The starting design is an antibody Fv modelled against an antitoxin protein from Acidobacteriota, or possibly just one domain of it, of the Xre/MbcA/ParS-like toxin-binding family.

Target sequence: MTSPAAVARLVPVIAHAVAVFGDEQKATHWLSTPLPLLDNRAPAELLVTDDGIELVERTLTRIEHNIPS

Starting heavy and light chains: VH: EVQLVESGGGLVQPGGSLRLSCAASGYTAALSQAHWVRQAPGKGLEWVGMIDLSNGDTRFNPNFKDRFTISADTSKNTAYLQMNSLRAEDTAVYYCATTLLFLPYFAYWGQGTLVTVSS VL: DIQMTQSPSSLSASVGDRVTITCKSSQSIYNSFDNRNYLAWYQQKPGKAPKLLIYWASSLKSGVPSRFSGSGSGTDFTLTISSLQPEDFATYYCQQYYSLPYTFGQGTKVEIK

Modelled complex:
């Protein structure tokens, strides 16, 4: 149940969210928040398919490039 | 997607034991916790307990902790509810339900398996 | 333990009616750390598993019709069906996931009048 391989498939997405939002608590909050741009789905709901993971990663990349410095 | 299938229910005499299984299929890597919820005939929902799939820690409704245990086998994507010292009031449909990482509500439910405790 | 009390226990309604179900927790389930109420609403039809409708008290689960809505904060919560449809005749449960043990309301059965 505590398979490192199962967790490792999600580690890059989680690390990317932490990098974009600056800390684990903010990243966790974003992952659990329904977002209009995701058809009112929380990003964490999408982490159950390869397409969903890719969509979350693209969304994080878009946010990263659009954050004012 | 994720599908959950419970099995192992049936007729058992008071004082007996039964092990229920909850087999998960599909994209199981995102599952965070497995929970057991029961519903006596014509009654509401009662939380039984859970296992944290990342570390194996378990928690129980105090009404059940001395008689029930929960375990999981990651190689089979299956969680178990071991029920001992069964009583007539344990007669219920037993559901397994899972949470996703970061989302503490019950995202997926199985169809339930009926346990009948009767002489 | 946090007790969840629903009212009414049952109601009879006609298609097109506005239906309101309330749920009260014995203590606050609002978390000031993330500004969320840790409450879900489920629908259950006979012989079927519960189905999630609403989480965080007011967030509509994807795929659930917009006639369902949730409101409230702290200890007092409401599920509203704005125009009851034939498929909405079911039993509804609130559930807190603020602290273990998780607890459900006793359920509200919505029946055809």
């Amino acid at each position: 149940m505590t398979s490192p391989a199962a967790v490792a498939r999600l580690v890059p997405v989680i690390a990317h969210a932490v990098a974009v939002f600056g800390d684990e608590q903010k990243a966790t909050h974003w992952l659990s928040t329904p977002l209009p741009l995701l058809d009112n789905r929380a990003p964490a709901e999408l982490l159950v398919t390869d397409d969903g993971i890719e969509l979350v990663e693209r969304t994080l990349t878009r946010i990263e490039h659009n954050i004012p410095s | 997607e994720v599908q959950l299938v419970e099995s192992g229910g049936g007729l058992v005499q008071p004082g007996g034991s039964l092990r229920l299984s909850c087999a998960a299929s599909g994209y199981t890597a995102a599952l965070s916790q497995a929970h057991w919820v029961r519903q006596a005939p014509g009654k509401g929902l009662e939380w039984v307990g859970m296992i944290d799939l990342s570390n194996g820690d378990t928690r129980f409704n105090p009404n059940f902790k001395d008689r029930f245990t929960i375990s999981a086998d990651t190689s089979k994507n299956t969680a178990y509810l071991q029920m001992n010292s069964l009583r007539a009031e344990d007669t219920a449909v037993y559901y397994c339900a899972t949470t996703l990482l970061f989302l503490p509500y019950f995202a997926y439910w199985g169809q339930g398996t009926l346990v009948t405790v009767s002489s | 333990d946090i007790q969840m009390t629903q009212s009414p226990s049952s109601l009879s309604a006609s298609v097109g009616d506005r239906v309101t179900i309330t749920c009260k927790s014995s203590q606050s389930i609002y978390n000031s750390f993330d500004n969320r109420n840790y409450l879900a609403w489920y629908q259950q039809k006979p012989g079927k598993a519960p189905k999630l409708l609403i989480y965080w008290a007011s967030s509509l689960k994807s795929g659930v019709p917009s006639r369902f809505s949730g409101s409230g904060s702290g200890t007092d919560f409401t599920l509203t069906i704005s125009s009851l449809q034939p498929e909405d005749f079911a039993t509804y449960y609130c559930q807190q996931y603020y602290s273990l043990p998780y607890t459900f309301g006793q359920g509200t059965k919505v029946e055809i009048k």

Numbering runs sequentially along each chain, and antibody residues are marked heavy or light. Heavy CDR-H3 lies against the target's helices, while CDR-H1 reaches target A6 and the stretch from L47 to I53. The light chain meets the target around H29 to P34, R41 and E45.

All structures and effects here are computed predictions and may not reflect real binding. Each candidate is built on, and compared with, the best design so far, called the reference.

## Heavy F102P/L103D, light R36N

Heavy F102 sits against target I14, T28, L31 and A44, and heavy L103 against S32, A44 and E45. Light R36 hydrogen-bonds to target H29, S32 and T33. Do these substitutions improve or spoil binding?

Result: They are predicted to spoil it badly, leaving no reliable bound structure. Lost hydrophobic bulk, lost hydrogen bonds or an acid beside target E45 could each be responsible.

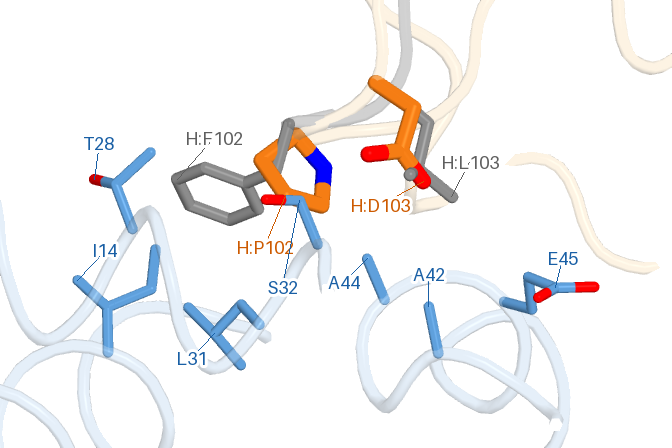
Heavy F102P/L103D overlaid on the reference pose near target L31, S32, A44 and E45, with old side chains gray, new ones orange and the target blue. Here and below, any dashes link polar atoms that lie close in one sampled model; only those that persist from model to model count as bonds in the text.

## Heavy L101D, light L60M/S62G

Heavy L101 grazes target L10 and A44, light L60 grazes target N40, and light S62 rests against target R41. Which way, if any, does binding move?

Result: Sharply downward in the prediction, with no dependable placement. A charge beside nonpolar L10 and A44 is a plausible cause, but it is not tested alone.

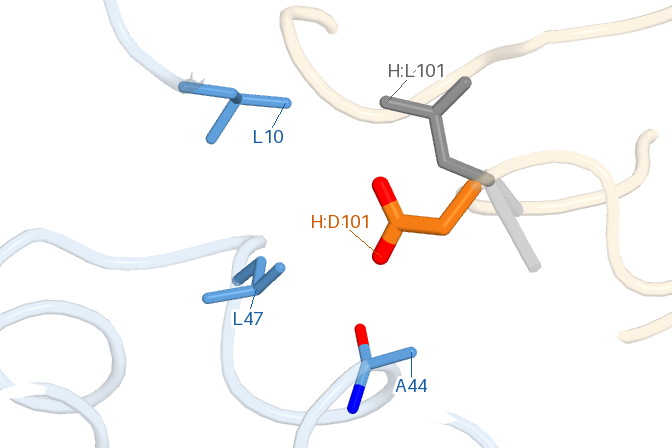
Heavy L101D overlaid on the reference pose beside target L10, A44 and L47.

## Heavy L103R

Heavy L103 lies against target S32, A44 and E45. Is arginine here likely to hurt the interaction?

Result: Yes, severely, according to the model, which cannot settle on a complex. Despite the nearby E45, this spot probably suits a compact nonpolar side chain better than a charge of either sign.

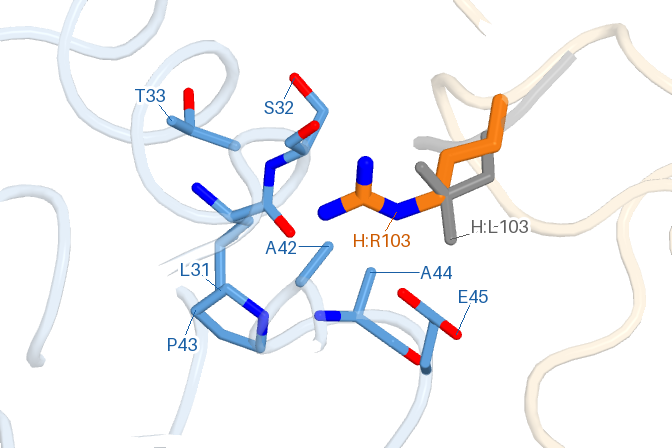
Heavy L103R overlaid on the reference pose near target S32, A44 and E45.

## Light Y55R

Light Y55, a framework residue, touches target P34 and hydrogen-bonds to E45. Does the arginine variant bind more tightly or more loosely?

Result: More tightly, as modelled, so Y55R joins the reference. The arginine keeps the P34 contact, forms a salt bridge with E45 and hydrogen-bonds to the N40 backbone. Its charge and reach probably explain the gain. Heavy Y105 also picks up a hydrogen bond to target E45.

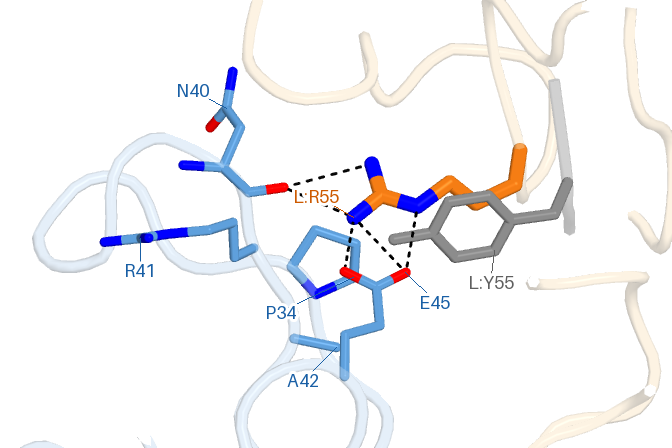
Light Y55R with target P34, N40 and E45.

## Heavy T28F/L100M, light R55Q

Heavy T28 brushes target M1 and T2, heavy L100 contacts target E45 and V48, and light R55 holds the new salt bridge. How would this combination change the interaction?

Result: It is expected to weaken it greatly. Heavy F28 reaches target T2, but heavy M100 loses V48, and light Q55 only grazes P34. The missing salt bridge is a likely contributor, though the substitutions cannot be separated.

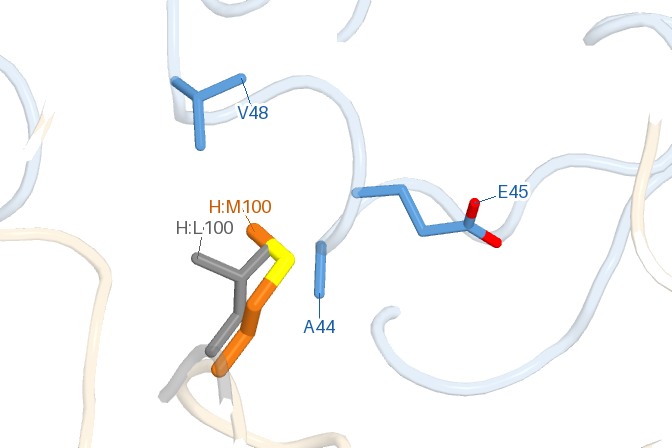
Heavy L100M with target A44, E45 and V48.

## Heavy Y105R

Heavy Y105 leans on target E45 and hydrogen-bonds to it. Does arginine gain or lose affinity?

Result: It loses much of its predicted affinity, and its placement becomes uncertain. Target E45 already pairs with light R55, so another positive charge may crowd the site.

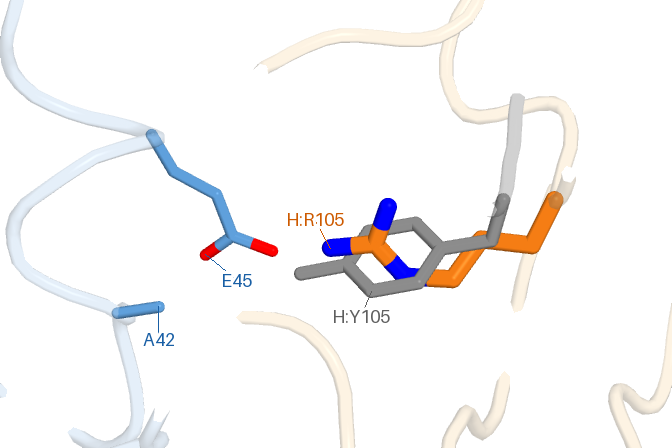
Heavy Y105R overlaid on the reference pose beside target A42 and E45.

## Heavy F102L, light R36T/R55S

Heavy F102 contacts target T28, L31, S32 and A44, while light R36 and R55 bond to the target around S32 and E45 respectively. Do smaller side chains improve or spoil binding?

Result: They spoil computed binding badly, and no trustworthy complex emerges. The shorter residues probably cannot reach the same partners, but none can be blamed individually.

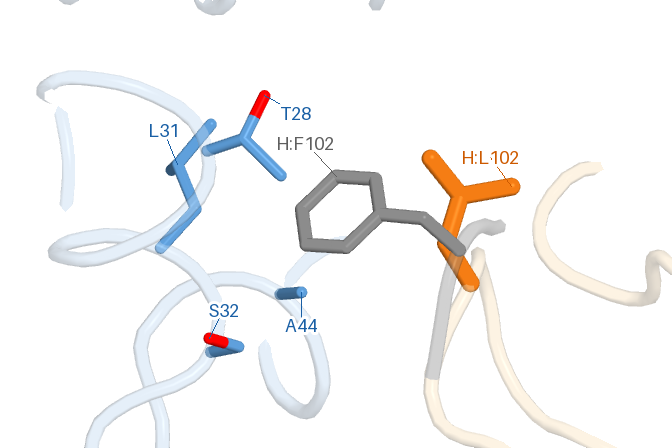
Heavy F102L overlaid on the reference pose near target T28, L31, S32 and A44.

## Light R36I

Light R36 hydrogen-bonds to target S32, T33 and the H29 backbone. In what direction does isoleucine move binding?

Result: Far downward, the model predicts. Isoleucine makes no lasting contact with the target, probably because it is too short and its side chain cannot donate hydrogen bonds.

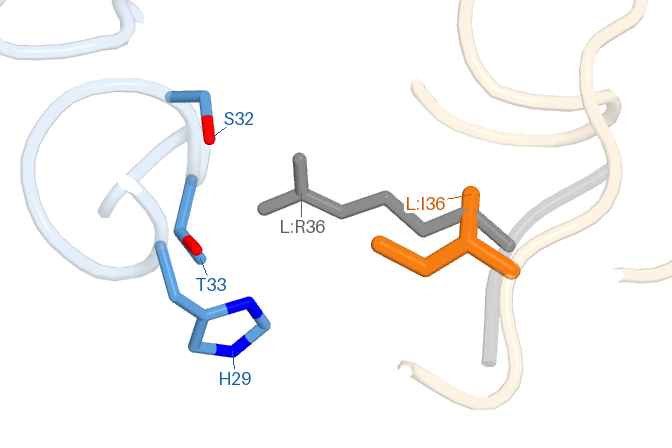
Light R36I with target H29, S32 and T33.

## Light R36M

Methionine now replaces the same arginine beside target H29, S32 and T33. Is it likely to hurt?

Result: Yes, predicted binding falls, though less than with isoleucine. Methionine touches H29 and T33 without hydrogen-bonding. Length seems to recover part of arginine's contribution, with the polar tip supplying the rest.

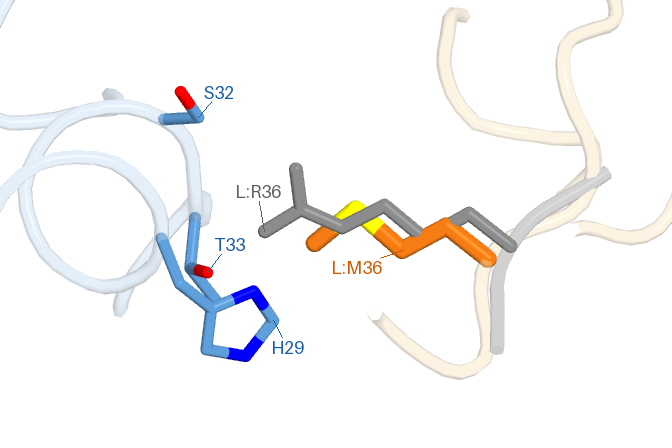
Light R36M with target H29, S32 and T33.

## Heavy Y105F, light R55Y/Y102W

Heavy Y105 and light R55 both bond to target E45, while light Y102 has no regular target contact. Does this variant bind more tightly or more loosely?

Result: More loosely, in the prediction. Heavy F105 lacks the hydroxyl and loses touch with the target, light Y55 trades the salt bridge for a hydrogen bond, and light W102 stays out of contact. A weaker hold on target E45 is the likely reason.

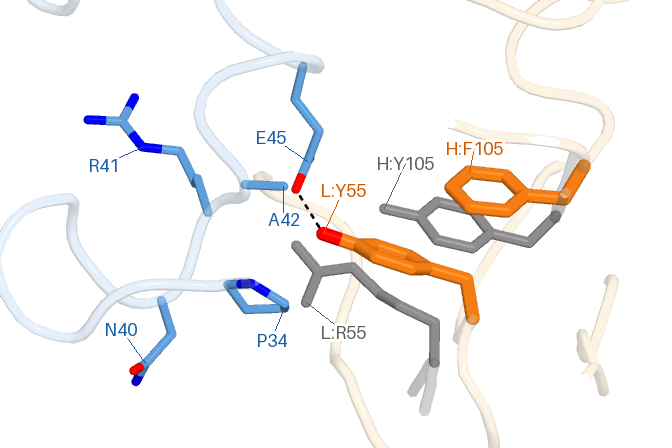
Light R55Y and heavy Y105F with target P34, N40 and E45.

## Heavy L100I

Heavy L100 lies against target E45 and V48. How would its isomer change the interaction?

Result: Predicted binding stays about the same, and the reference stands. Isoleucine keeps both contacts, suggesting some tolerance for shape, although heavy E1 and Y27 lose hydrogen bonds to target V48 and D50 respectively.

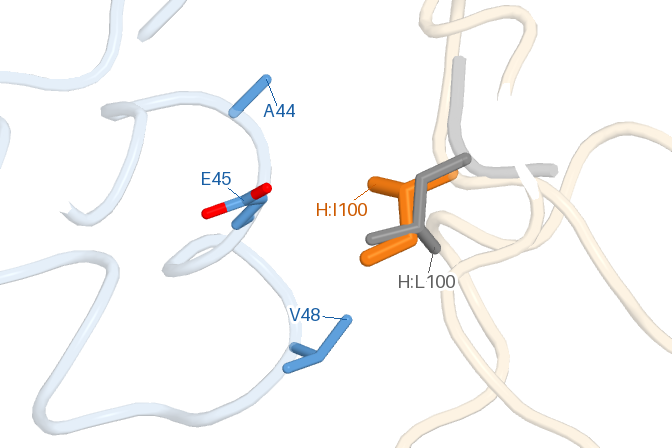
Heavy L100I with target A44, E45 and V48.

## Light D34N

Light D34 only skims target H29. Does removing its charge gain or lose affinity?

Result: It gains predicted affinity, and D34N is kept. Asparagine still only skims H29, so the local contacts do not explain the gain. Among other shifts, light S59 gains a hydrogen bond to target N40.

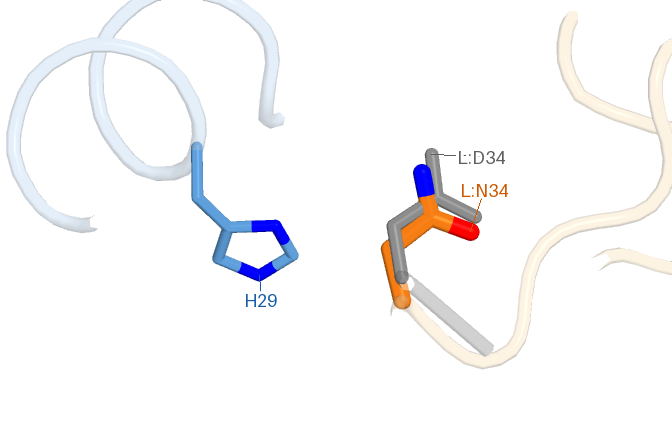
Light D34N beside target H29.

## Heavy A107L

Heavy A107 has no consistent contact with the target. Does leucine improve or spoil binding?

Result: Neither, as far as the model shows, so the reference is unchanged. Leucine reaches target E45, and heavy Y105 settles against it again, but this extra contact apparently adds little.

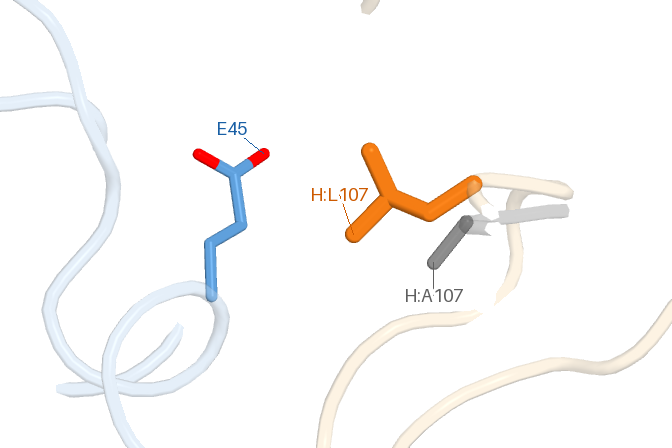
Heavy A107L beside target E45.

## Heavy A29S/L100H, light R36N

Heavy A29 touches target A6, heavy L100 touches target E45 and V48, and light R36 bonds to target H29, S32 and T33. Which way does binding move?

Result: Steeply downward in the prediction, with no credible bound arrangement. Given the single substitutions at light R36, losing that arginine may be enough, though the other changes could contribute.

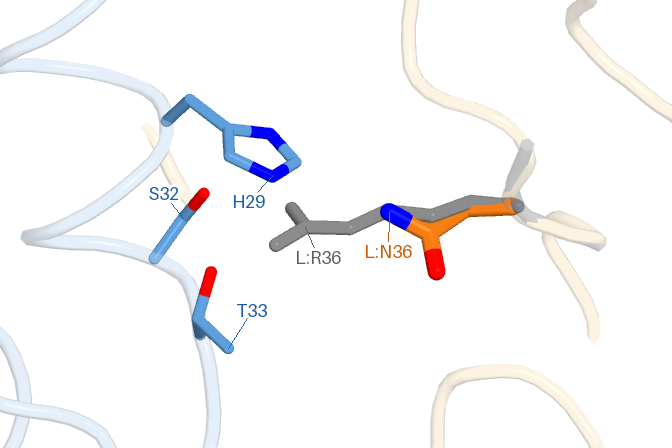
Light R36N overlaid on the reference pose near target H29, S32 and T33.

## Heavy A107L, light S62D/Y98Q

Light S62 hydrogen-bonds to target D39 and touches R41. Heavy A107 and light Y98 make no persistent target contact. Is this combination likely to hurt?

Result: No, it is predicted to help, and all three substitutions are kept. Heavy L107 reaches target E45, and light Q98 remains out of contact. Light D62 gives up the D39 bond but stays against target R41, where opposite charges may attract, though no salt bridge appears. Since A107L alone is neutral, the light substitutions probably matter, separately or in combination.

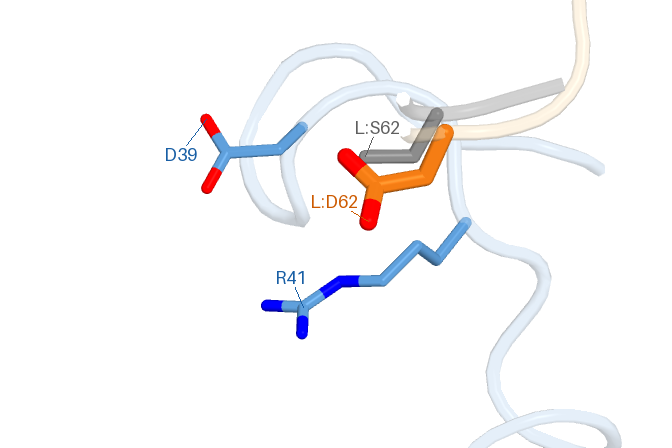
Light S62D with target D39 and R41.

## What this target wants

The best design carries heavy A107L and light D34N/Y55R/S62D/Y98Q. Its interface is confidently modelled, and its predicted binding is far better than the starting design's.

Final sequence: VH: EVQLVESGGGLVQPGGSLRLSCAASGYTAALSQAHWVRQAPGKGLEWVGMIDLSNGDTRFNPNFKDRFTISADTSKNTAYLQMNSLRAEDTAVYYCATTLLFLPYFLYWGQGTLVTVSS VL: DIQMTQSPSSLSASVGDRVTITCKSSQSIYNSFNNRNYLAWYQQKPGKAPKLLIRWASSLKDGVPSRFSGSGSGTDFTLTISSLQPEDFATYYCQQYQSLPYTFGQGTKVEIK

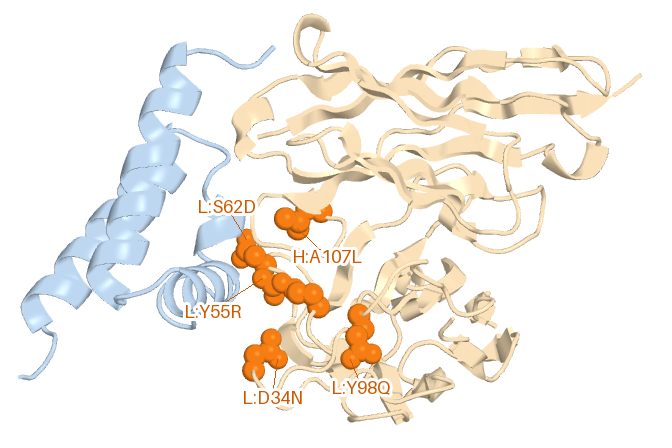
The final complex, with the target pale blue, the binder pale orange and side chains that differ from the start as orange spheres.

The predictions favor a nonpolar CDR-H3 flanked by long, polar light-chain residues. Heavy F102 covers target I14, T28, L31 and A44, although it is never changed alone. Heavy L103 lies beside it, and either leucine or isoleucine serves at heavy 100, against target V48.

Target E45 is best met by arginine at light 55 and tyrosine at heavy 105. Target H29, S32 and T33 call for the reach and hydrogen bonds of light R36. At the edge, asparagine is favored over aspartate at light 34, and aspartate at light 62 fits the best combination.

The predictions argue against replacing light R36 or R55 and against adding charge at heavy 101, 103 or 105, although the evidence at 101 is indirect. Being near target E45 is not enough to make a position suit arginine.